# Editing a minibinder against an archaeal 8-oxo-dGTP diphosphatase

The target was 8-oxo-dGTP diphosphatase from Thermoplasmata, possibly a single domain of it.

Target sequence: MIVTAAIIFKGEKILIAKRRHQWEFPGGRLEKGETMEECIVREIKEELNIDIAIIKKFMVVRNEEIELHVFIARYLEGEIKLNFHQDAKWIGLEELNEHEFLPLDRKIVERLLKSKQLSQGFNNKAD

Starting binder: PKEYIERVLAAGETMPEAEYVPLLKKLIAELDDKAEKATDPKEKAMYERLAKEVFFILKDILYNQ

Folding the sequences together gives this model.
């Protein structure tokens, strides 16, 4: 089963959303006749009522049943409506480890933090 | 629609995961088909929402594997 998720940036903050008891990066399953980018834009609009622009593919996470395609996106406009989630918030990347994520989404958190550390190491030396 | 999701959740309380996961996949496929064939926009939206809610139930199981 092919599923999509988005890491949505608003400035340096990212959007996380909560269903029932755990946090996730929002998205959904790929439908017939759409691209993954179309899927993400549609799912985010349906679930949270915001518009986003896809920037690039970030990673693919797999288990036995799921092939999760993760994209980097940028917030464009709109006010969040919780159409399927119980909560949503914009957090700094340093706050990620303070939130309990679904196990598959934890792999995304780990990769994102690793990518930030490498980037910050180079940029900080330019200061 | 609420009663439908409650029945789906209740089935999962008494069914092994090896049987429940295929049932959820079957239900999603059936709801997708009903949504595709629906001519009334309200009925179509109902089936689409139900399919998405059943998918979230399946997702929670599969993401824990």
């Amino acid at each position: 089963m092919i599923v999509t998720a988005a890491i949505i940036f608003k400035g340096e903050k990212i959007l996380i959303a909560k269903r029932r008891h755990q946090w996730e990066f929002p998205g959904g399953r790929l439908e017939k006749g759409e691209t993954m980018e179309e899927c993400i834009v549609r799912e985010i609009k349906e679930e949270l009522n915001i518009d986003i622009a896809i920037i690039k593919k970030f990673m693919v996470v797999r288990n036995e049943e799921i092939e999760l395609h993760v994209f980097i996106a940028r917030y464009l406009e709109g006010e969040i409506k919780l159409n399927f989630h119980q909560d949503a918030k914009w957090i700094g990347l340093e706050e990620l480890n303070e939130h309990e994520f679904l196990p598959l989404d934890r792999k995304i958190v780990e990769r994102l933090l690793k990518s930030k550390q490498l980037s910050q190491g180079f940029n900080n030396k330019a200061d | 629609p609420k009663e439908y999701i409650e029945r789906v959740l209740a089935a999962g309380e008494t069914m092994p995961e090896a049987e429940y996961v295929p049932l959820l996949k079957k239900l999603i496929a059936e709801l997708d088909d009903k949504a595709e064939k629906a001519t009334d926009p309200k009925e179509k939206a109902m089936y689409e929402r139900l399919a998405k809610e059943v998918f979230f139930i399946l997702k929670d199981i599969l993401y824990n594997q």

All structures and outcomes here were predicted by computer, and none was measured.

## Charged and aromatic contacts of helices 2 and 3

The first step put glutamine in place of the binder's Phe56, which lay against the target's Arg19, Glu47 and Phe84. Computed binding held level, and the starting design remained the incumbent. Gln56 left Glu47, reached the target's Arg20 and hydrogen-bonded to its Glu24, perhaps offsetting the lost ring.

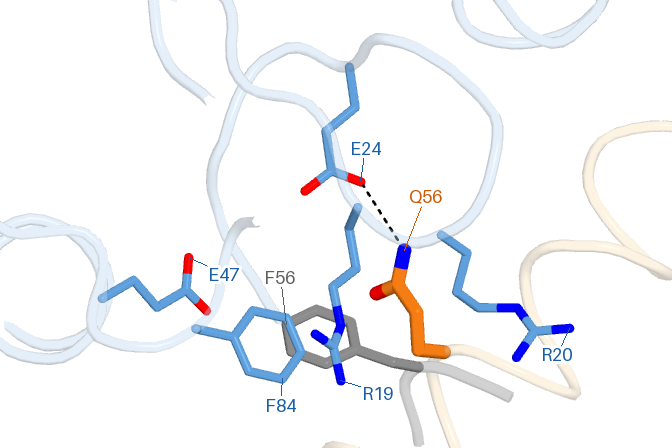
Glutamine (orange) in place of binder Phe56 (gray), with target Arg19, Arg20, Glu24, Glu47 and Phe84 (blue). Throughout, dashed lines are the polar contacts of just the one model drawn; the text follows the consensus of the predictions, so the two can differ.

Next came tryptophan in place of Lys52, which formed salt bridges with the target's Glu43, Glu46 and Glu47 and touched its Phe84. Computed binding fell steeply. No reliable pose emerged, plausibly because a bulky, neutral ring cannot satisfy clustered carboxylates.

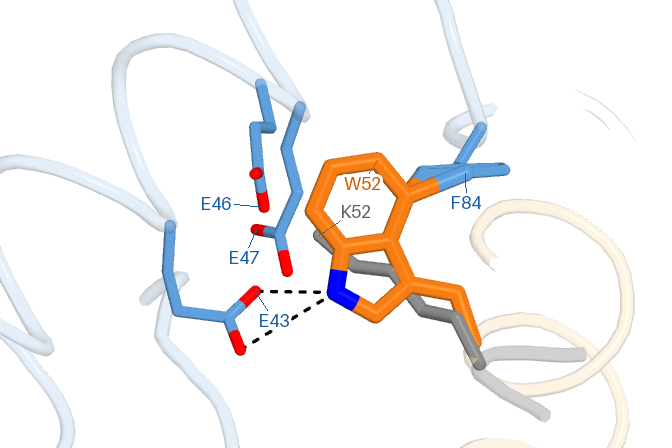
Tryptophan in place of Lys52, with target Glu43, Glu46, Glu47 and Phe84.

Valine in place of Lys25 changed the helix 2 partner of the target's Glu65. Computed binding went down. Val25 made no lasting contact, suggesting that the salt bridge had been useful.

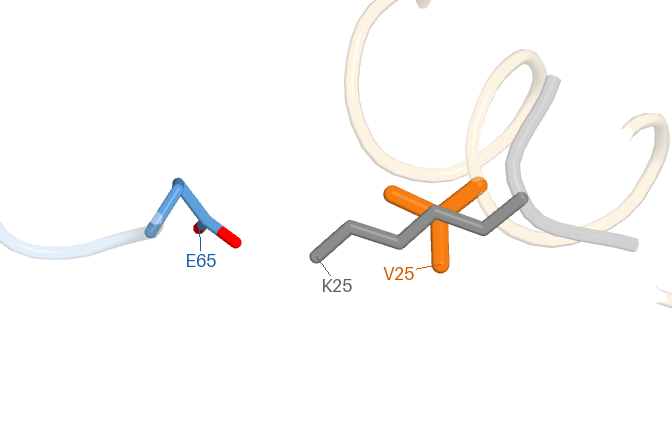
Valine in place of Lys25, with target Glu65.

Tyrosine was tried in place of Asp60, which paired with the target's Arg19. Computed binding was essentially unchanged, so the incumbent stayed. Tyr60 rested on the target's Gln22 and Leu102, while binder Glu53 took over the Arg19 salt bridge, possibly compensating.

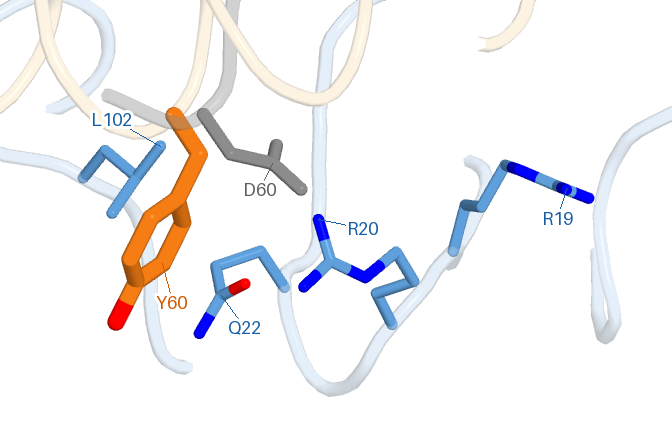
Tyrosine in place of Asp60, with target Arg19, Arg20, Gln22 and Leu102.

One step combined methionine in place of Glu53 with tyrosine in place of Phe56, both neighbors of the target's Phe84. The pair lowered computed binding. Tyr56 hydrogen-bonded to the target's Glu47 but left its Arg19, while Met53 and binder Arg49 lost touch with Phe84. Thinner packing may have been responsible, though neither edit was isolated.

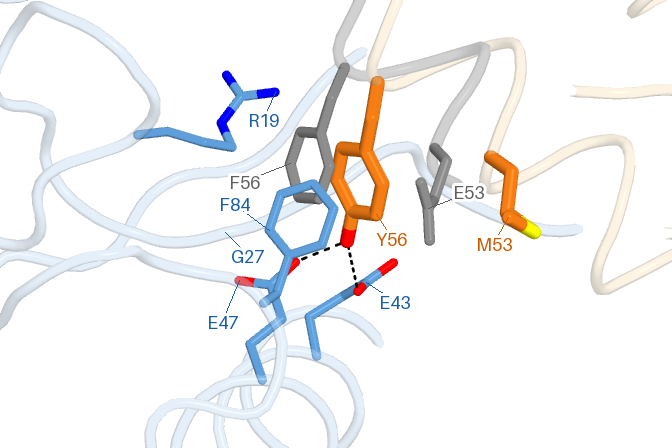
Methionine in place of Glu53 and tyrosine in place of Phe56, with target Arg19, Gly27, Glu43, Glu47 and Phe84.

## Nonpolar patches and the region around target Arg29

The following step put tyrosine in place of Asp32, glutamine in place of Phe55 and leucine in place of Tyr63. On the target, Asp32 paired with Arg29, Phe55 covered Met1, Val3, Gly28 and Arg29, and Tyr63 nestled among Ile66, Leu68, Leu102, Leu104 and Asp105. Computed binding dropped sharply. The complex could not be placed with confidence, and any of these losses might explain that.

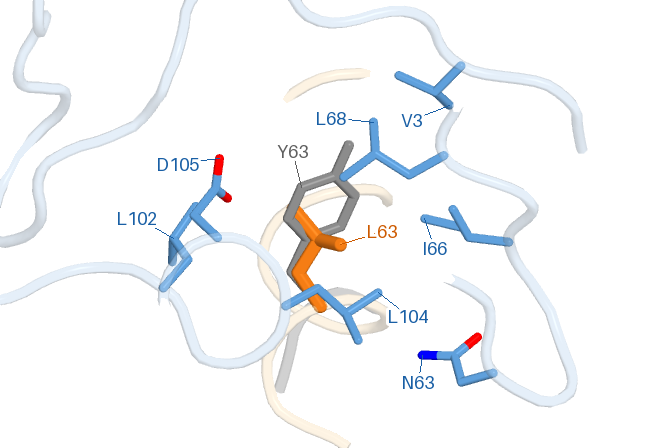
Leucine in place of Tyr63, with target Val3, Asn63, Ile66, Leu68, Leu102, Leu104 and Asp105.

Glutamate in place of Phe55 changed only the ring over the target's Met1 and Val3. Computed binding declined. The pose was uncertain, but a carboxylate probably suited those nonpolar residues poorly, even with the target's Arg29 nearby.

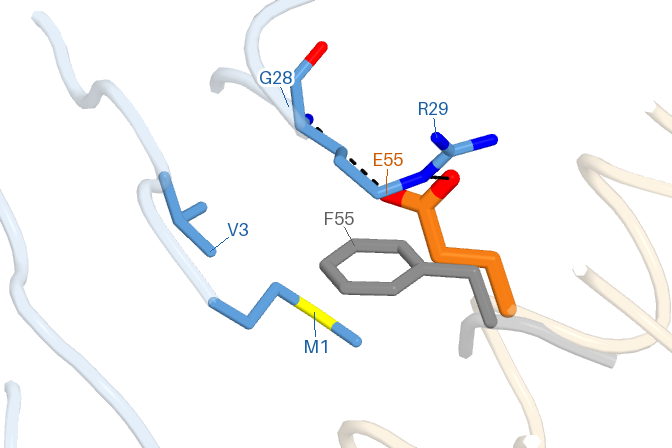
Glutamate in place of Phe55, with target Met1, Val3, Gly28 and Arg29.

Tryptophan in place of Phe55 addressed the same patch. Computed binding went up, and this design became the incumbent. Trp55 kept the target's Met1, Val3 and Arg29, though not Gly28. With no new partner gained, the likely benefit was a broader ring covering nonpolar surface.

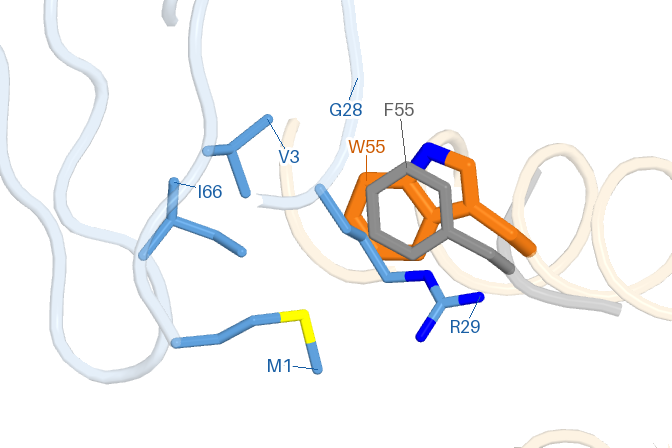
Tryptophan in place of Phe55, with target Met1, Val3, Gly28, Arg29 and Ile66.

Glutamate then went in place of Ile28, which only grazed the target's Arg29. The result was lower computed binding. Glu28 formed a salt bridge with Arg29, so the contacts did not explain the loss. Isoleucine may have supported the binder's own fold.

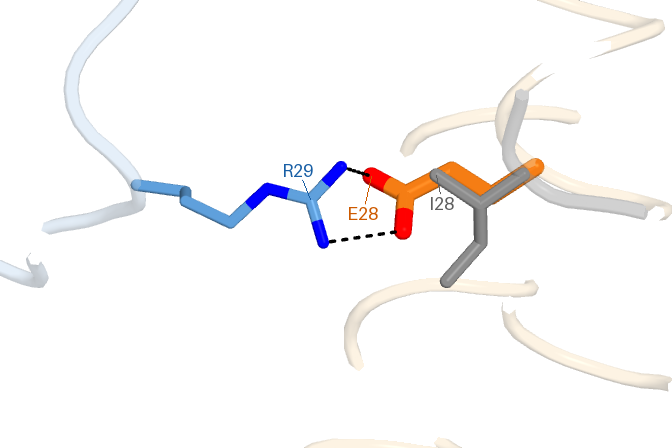
Glutamate in place of Ile28, with target Arg29.

Glutamate in place of Lys25 and tyrosine in place of Asp32 altered the partners of the target's Glu65 and Arg29, respectively. Computed binding went far down. Glu25 now faced a like charge, and Tyr32 merely brushed the target's Glu31. Repulsion and the lost salt bridges probably contributed, in unknown shares.

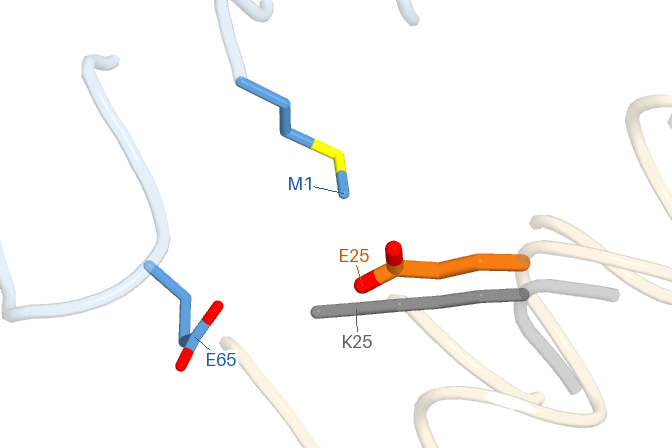
Glutamate in place of Lys25, with target Met1 and Glu65.

Alanine was put in place of Leu62, which leaned on the target's Glu65 and Ile66 and hydrogen-bonded through its backbone to the target's Asn63. Computed binding decreased. Ala62 kept that bond and Ile66 but no longer reached Glu65, so leucine's bulk seemed to matter.

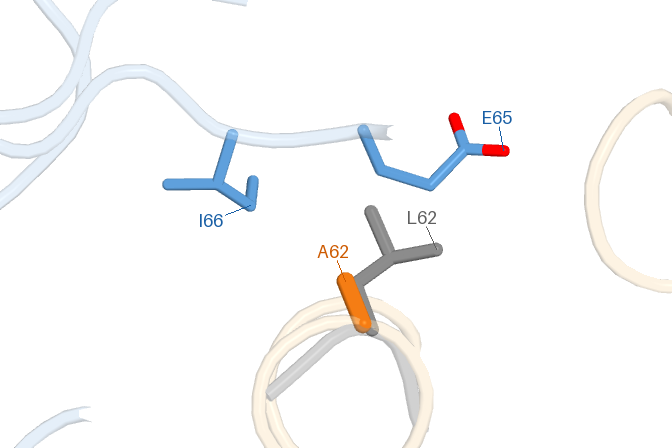
Alanine in place of Leu62, with target Glu65 and Ile66.

## The target's loops, helix 1 and the binder's tail

Lysine in place of Arg49 changed a residue that touched the target's Phe84 and hydrogen-bonded to the backbone of its Asn83. Computed binding stayed about the same, and the edit was not kept. Lys49 retained only the Phe84 contact, suggesting that the hydrogen bond contributed little.

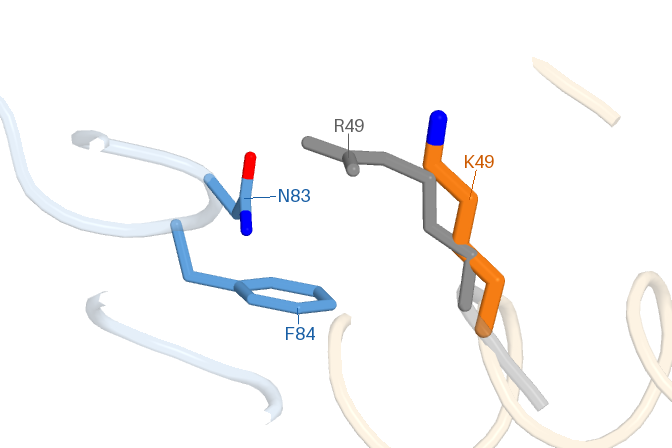
Lysine in place of Arg49, with target Asn83 and Phe84.

Helix 1 received arginine in place of Leu9, which skimmed the target's Arg20, and leucine in place of Ala11, which had no regular contact. Computed binding rose, and both edits joined the incumbent. Arg9 lay against Arg20 despite their like charges, while Leu11 stayed off the target. Arginines can stack, but neither edit could be credited alone.

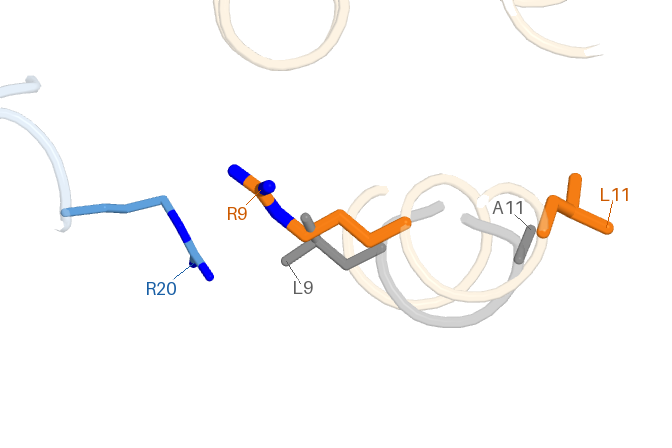
Arginine in place of Leu9 and leucine in place of Ala11, with target Arg20.

Near the C terminus, arginine went in place of Asn64, which rested on the target's Pro103. Up went computed binding, giving a new incumbent. Arg64 contacted the target's Leu102 instead, perhaps covering it with the nonpolar stretch of its long side chain.

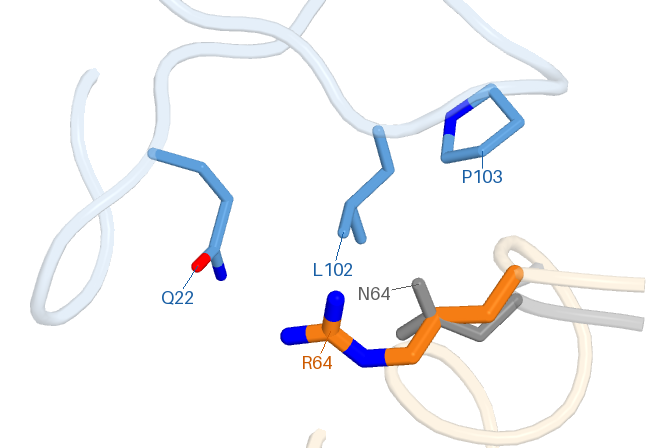
Arginine in place of Asn64, with target Gln22, Leu102 and Pro103.

Another step put isoleucine in place of Thr14, phenylalanine in place of Leu31 and arginine in place of Glu53. Of these, only Glu53 steadily touched the target, at Phe84. Computed binding increased, and all three were carried forward.

Arg53 kept Phe84 and took over binder Arg49's hydrogen bond to the target's Asn83 backbone. Binder Glu6 paired with the target's Arg20, and binder Phe56 gained contact with its Glu47 and His85. Ile14 and Phe31 remained off the interface but might have adjusted the fold, so the cause stayed unresolved.

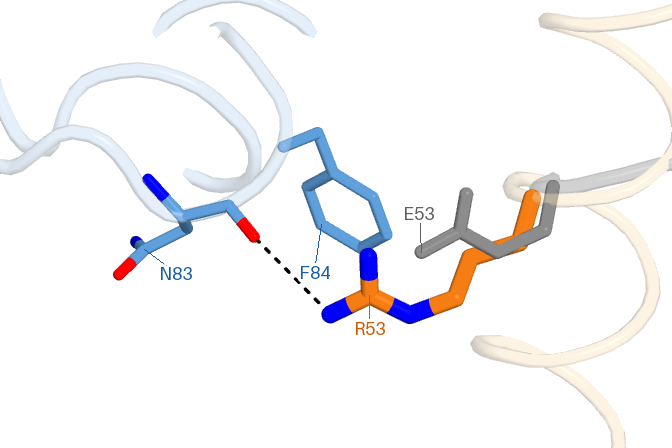
Arginine in place of Glu53, with target Asn83 and Phe84.

## The target's leucine-lined pocket and acidic residues

Valine was tried in place of Tyr63, which occupied the target's Ile66, Leu68, Leu102 and Leu104 pocket and shared a backbone hydrogen bond with Leu104. Computed binding plunged. Val63 touched only the target's Leu102, Pro103 and Leu104 and lacked that bond, apparently being too short to fill the pocket.

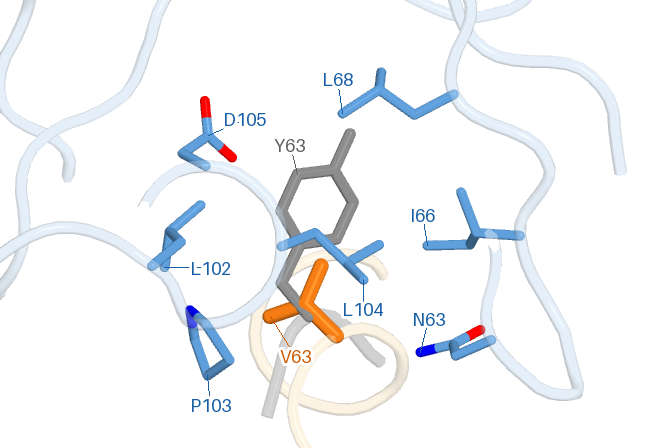
Valine in place of Tyr63, with target Asn63, Ile66, Leu68, Leu102, Pro103, Leu104 and Asp105.

Phenylalanine in place of Lys52, glutamate in place of Phe56 and alanine in place of Tyr63 came together. The old residues met the target's glutamate cluster, its Arg19 and Phe84, and its pocket, respectively. A large fall in computed binding followed. No trustworthy pose was found, consistent with the earlier sensitivity of binder positions 52 and 63.

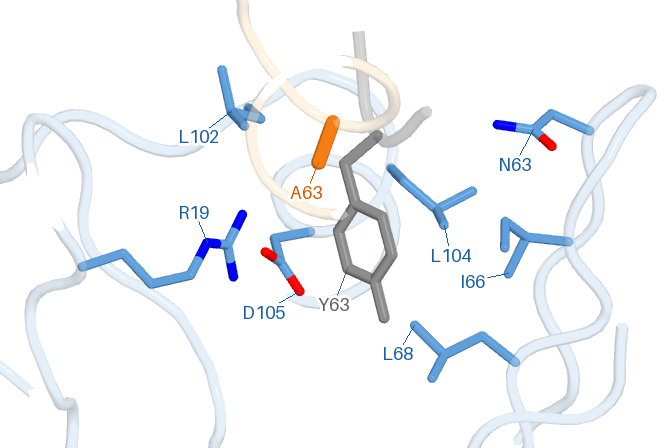
Alanine in place of Tyr63, overlaid on the incumbent's pose, with target Arg19, Asn63, Ile66, Leu68, Leu102, Leu104 and Asp105.

Valine in place of Arg9 accompanied arginine in place of Lys59. Arg9 lay on the target's Arg20, while Lys59 touched its Arg19 and paired with its Glu24. Computed binding went down markedly. Arg59 bridged the target's Glu24 and Asp105, but Val9 scarcely reached Arg20, and the latest contacts of binder Glu6 and Phe56 vanished. Those losses may have outweighed the added salt bridge, with either edit responsible.

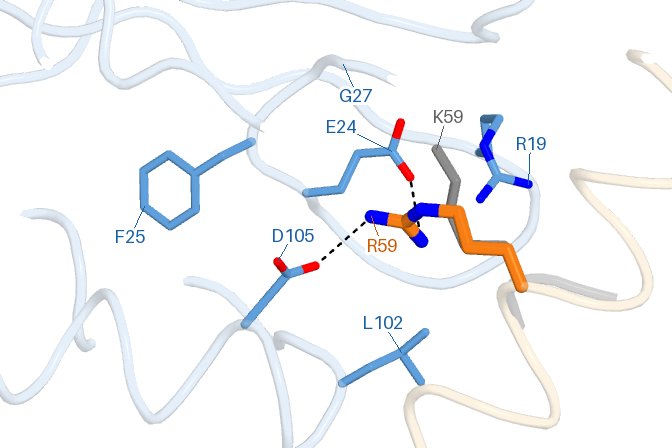
Arginine in place of Lys59, with target Arg19, Glu24, Phe25, Gly27, Leu102 and Asp105.

Serine in place of Lys59 changed that partner of the target's Arg19 and Glu24 alone. Computed binding fell. Ser59 hydrogen-bonded to Arg19 but lost Glu24, and binder Glu6 and Tyr63 parted from the target's Arg20 and Leu68, respectively. Lysine's particular fit, beyond its charge, may have steadied the interface.

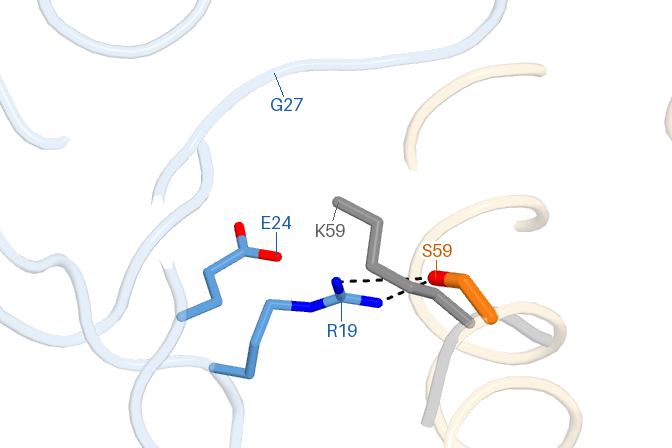
Serine in place of Lys59, with target Arg19, Glu24 and Gly27.

## The whole interface

The best design carried Arg9, Leu11, Ile14, Phe31, Arg53, Trp55 and Arg64. Its computed binding was far above that of the start, and its interface was confidently predicted.

Final binder: PKEYIERVRALGEIMPEAEYVPLLKKLIAEFDDKAEKATDPKEKAMYERLAKRVWFILKDILYRQ

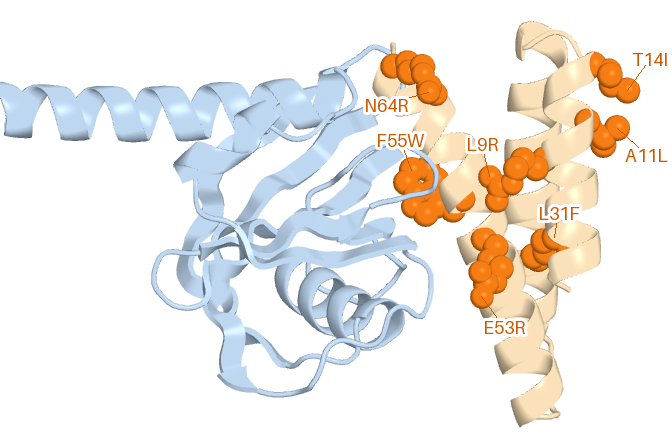
The final complex, with the target pale blue, the binder pale orange and the changed side chains as orange spheres.

The predictions favored an interface carried mainly by the binder's helix 3. It needed a positive charge at position 52 for the target's glutamate cluster, a broad aromatic ring at 55 over the target's Met1 and Val3, and tyrosine at 63 in the leucine-lined pocket. Lysines at 25 and 59, facing the target's Glu65 and Glu24, were preferred, as were leucine at 62 and arginine at 64. Arginines at 9 and 53 were supported only within combined edits. Binder positions 49, 56 and 60 each tolerated a substitution.

The predictions argued against shrinking the side chains at 62 or 63, removing the charge at 25, 52 or 59, and placing glutamate at 28 or 55. A new salt bridge alone did not guarantee higher computed binding.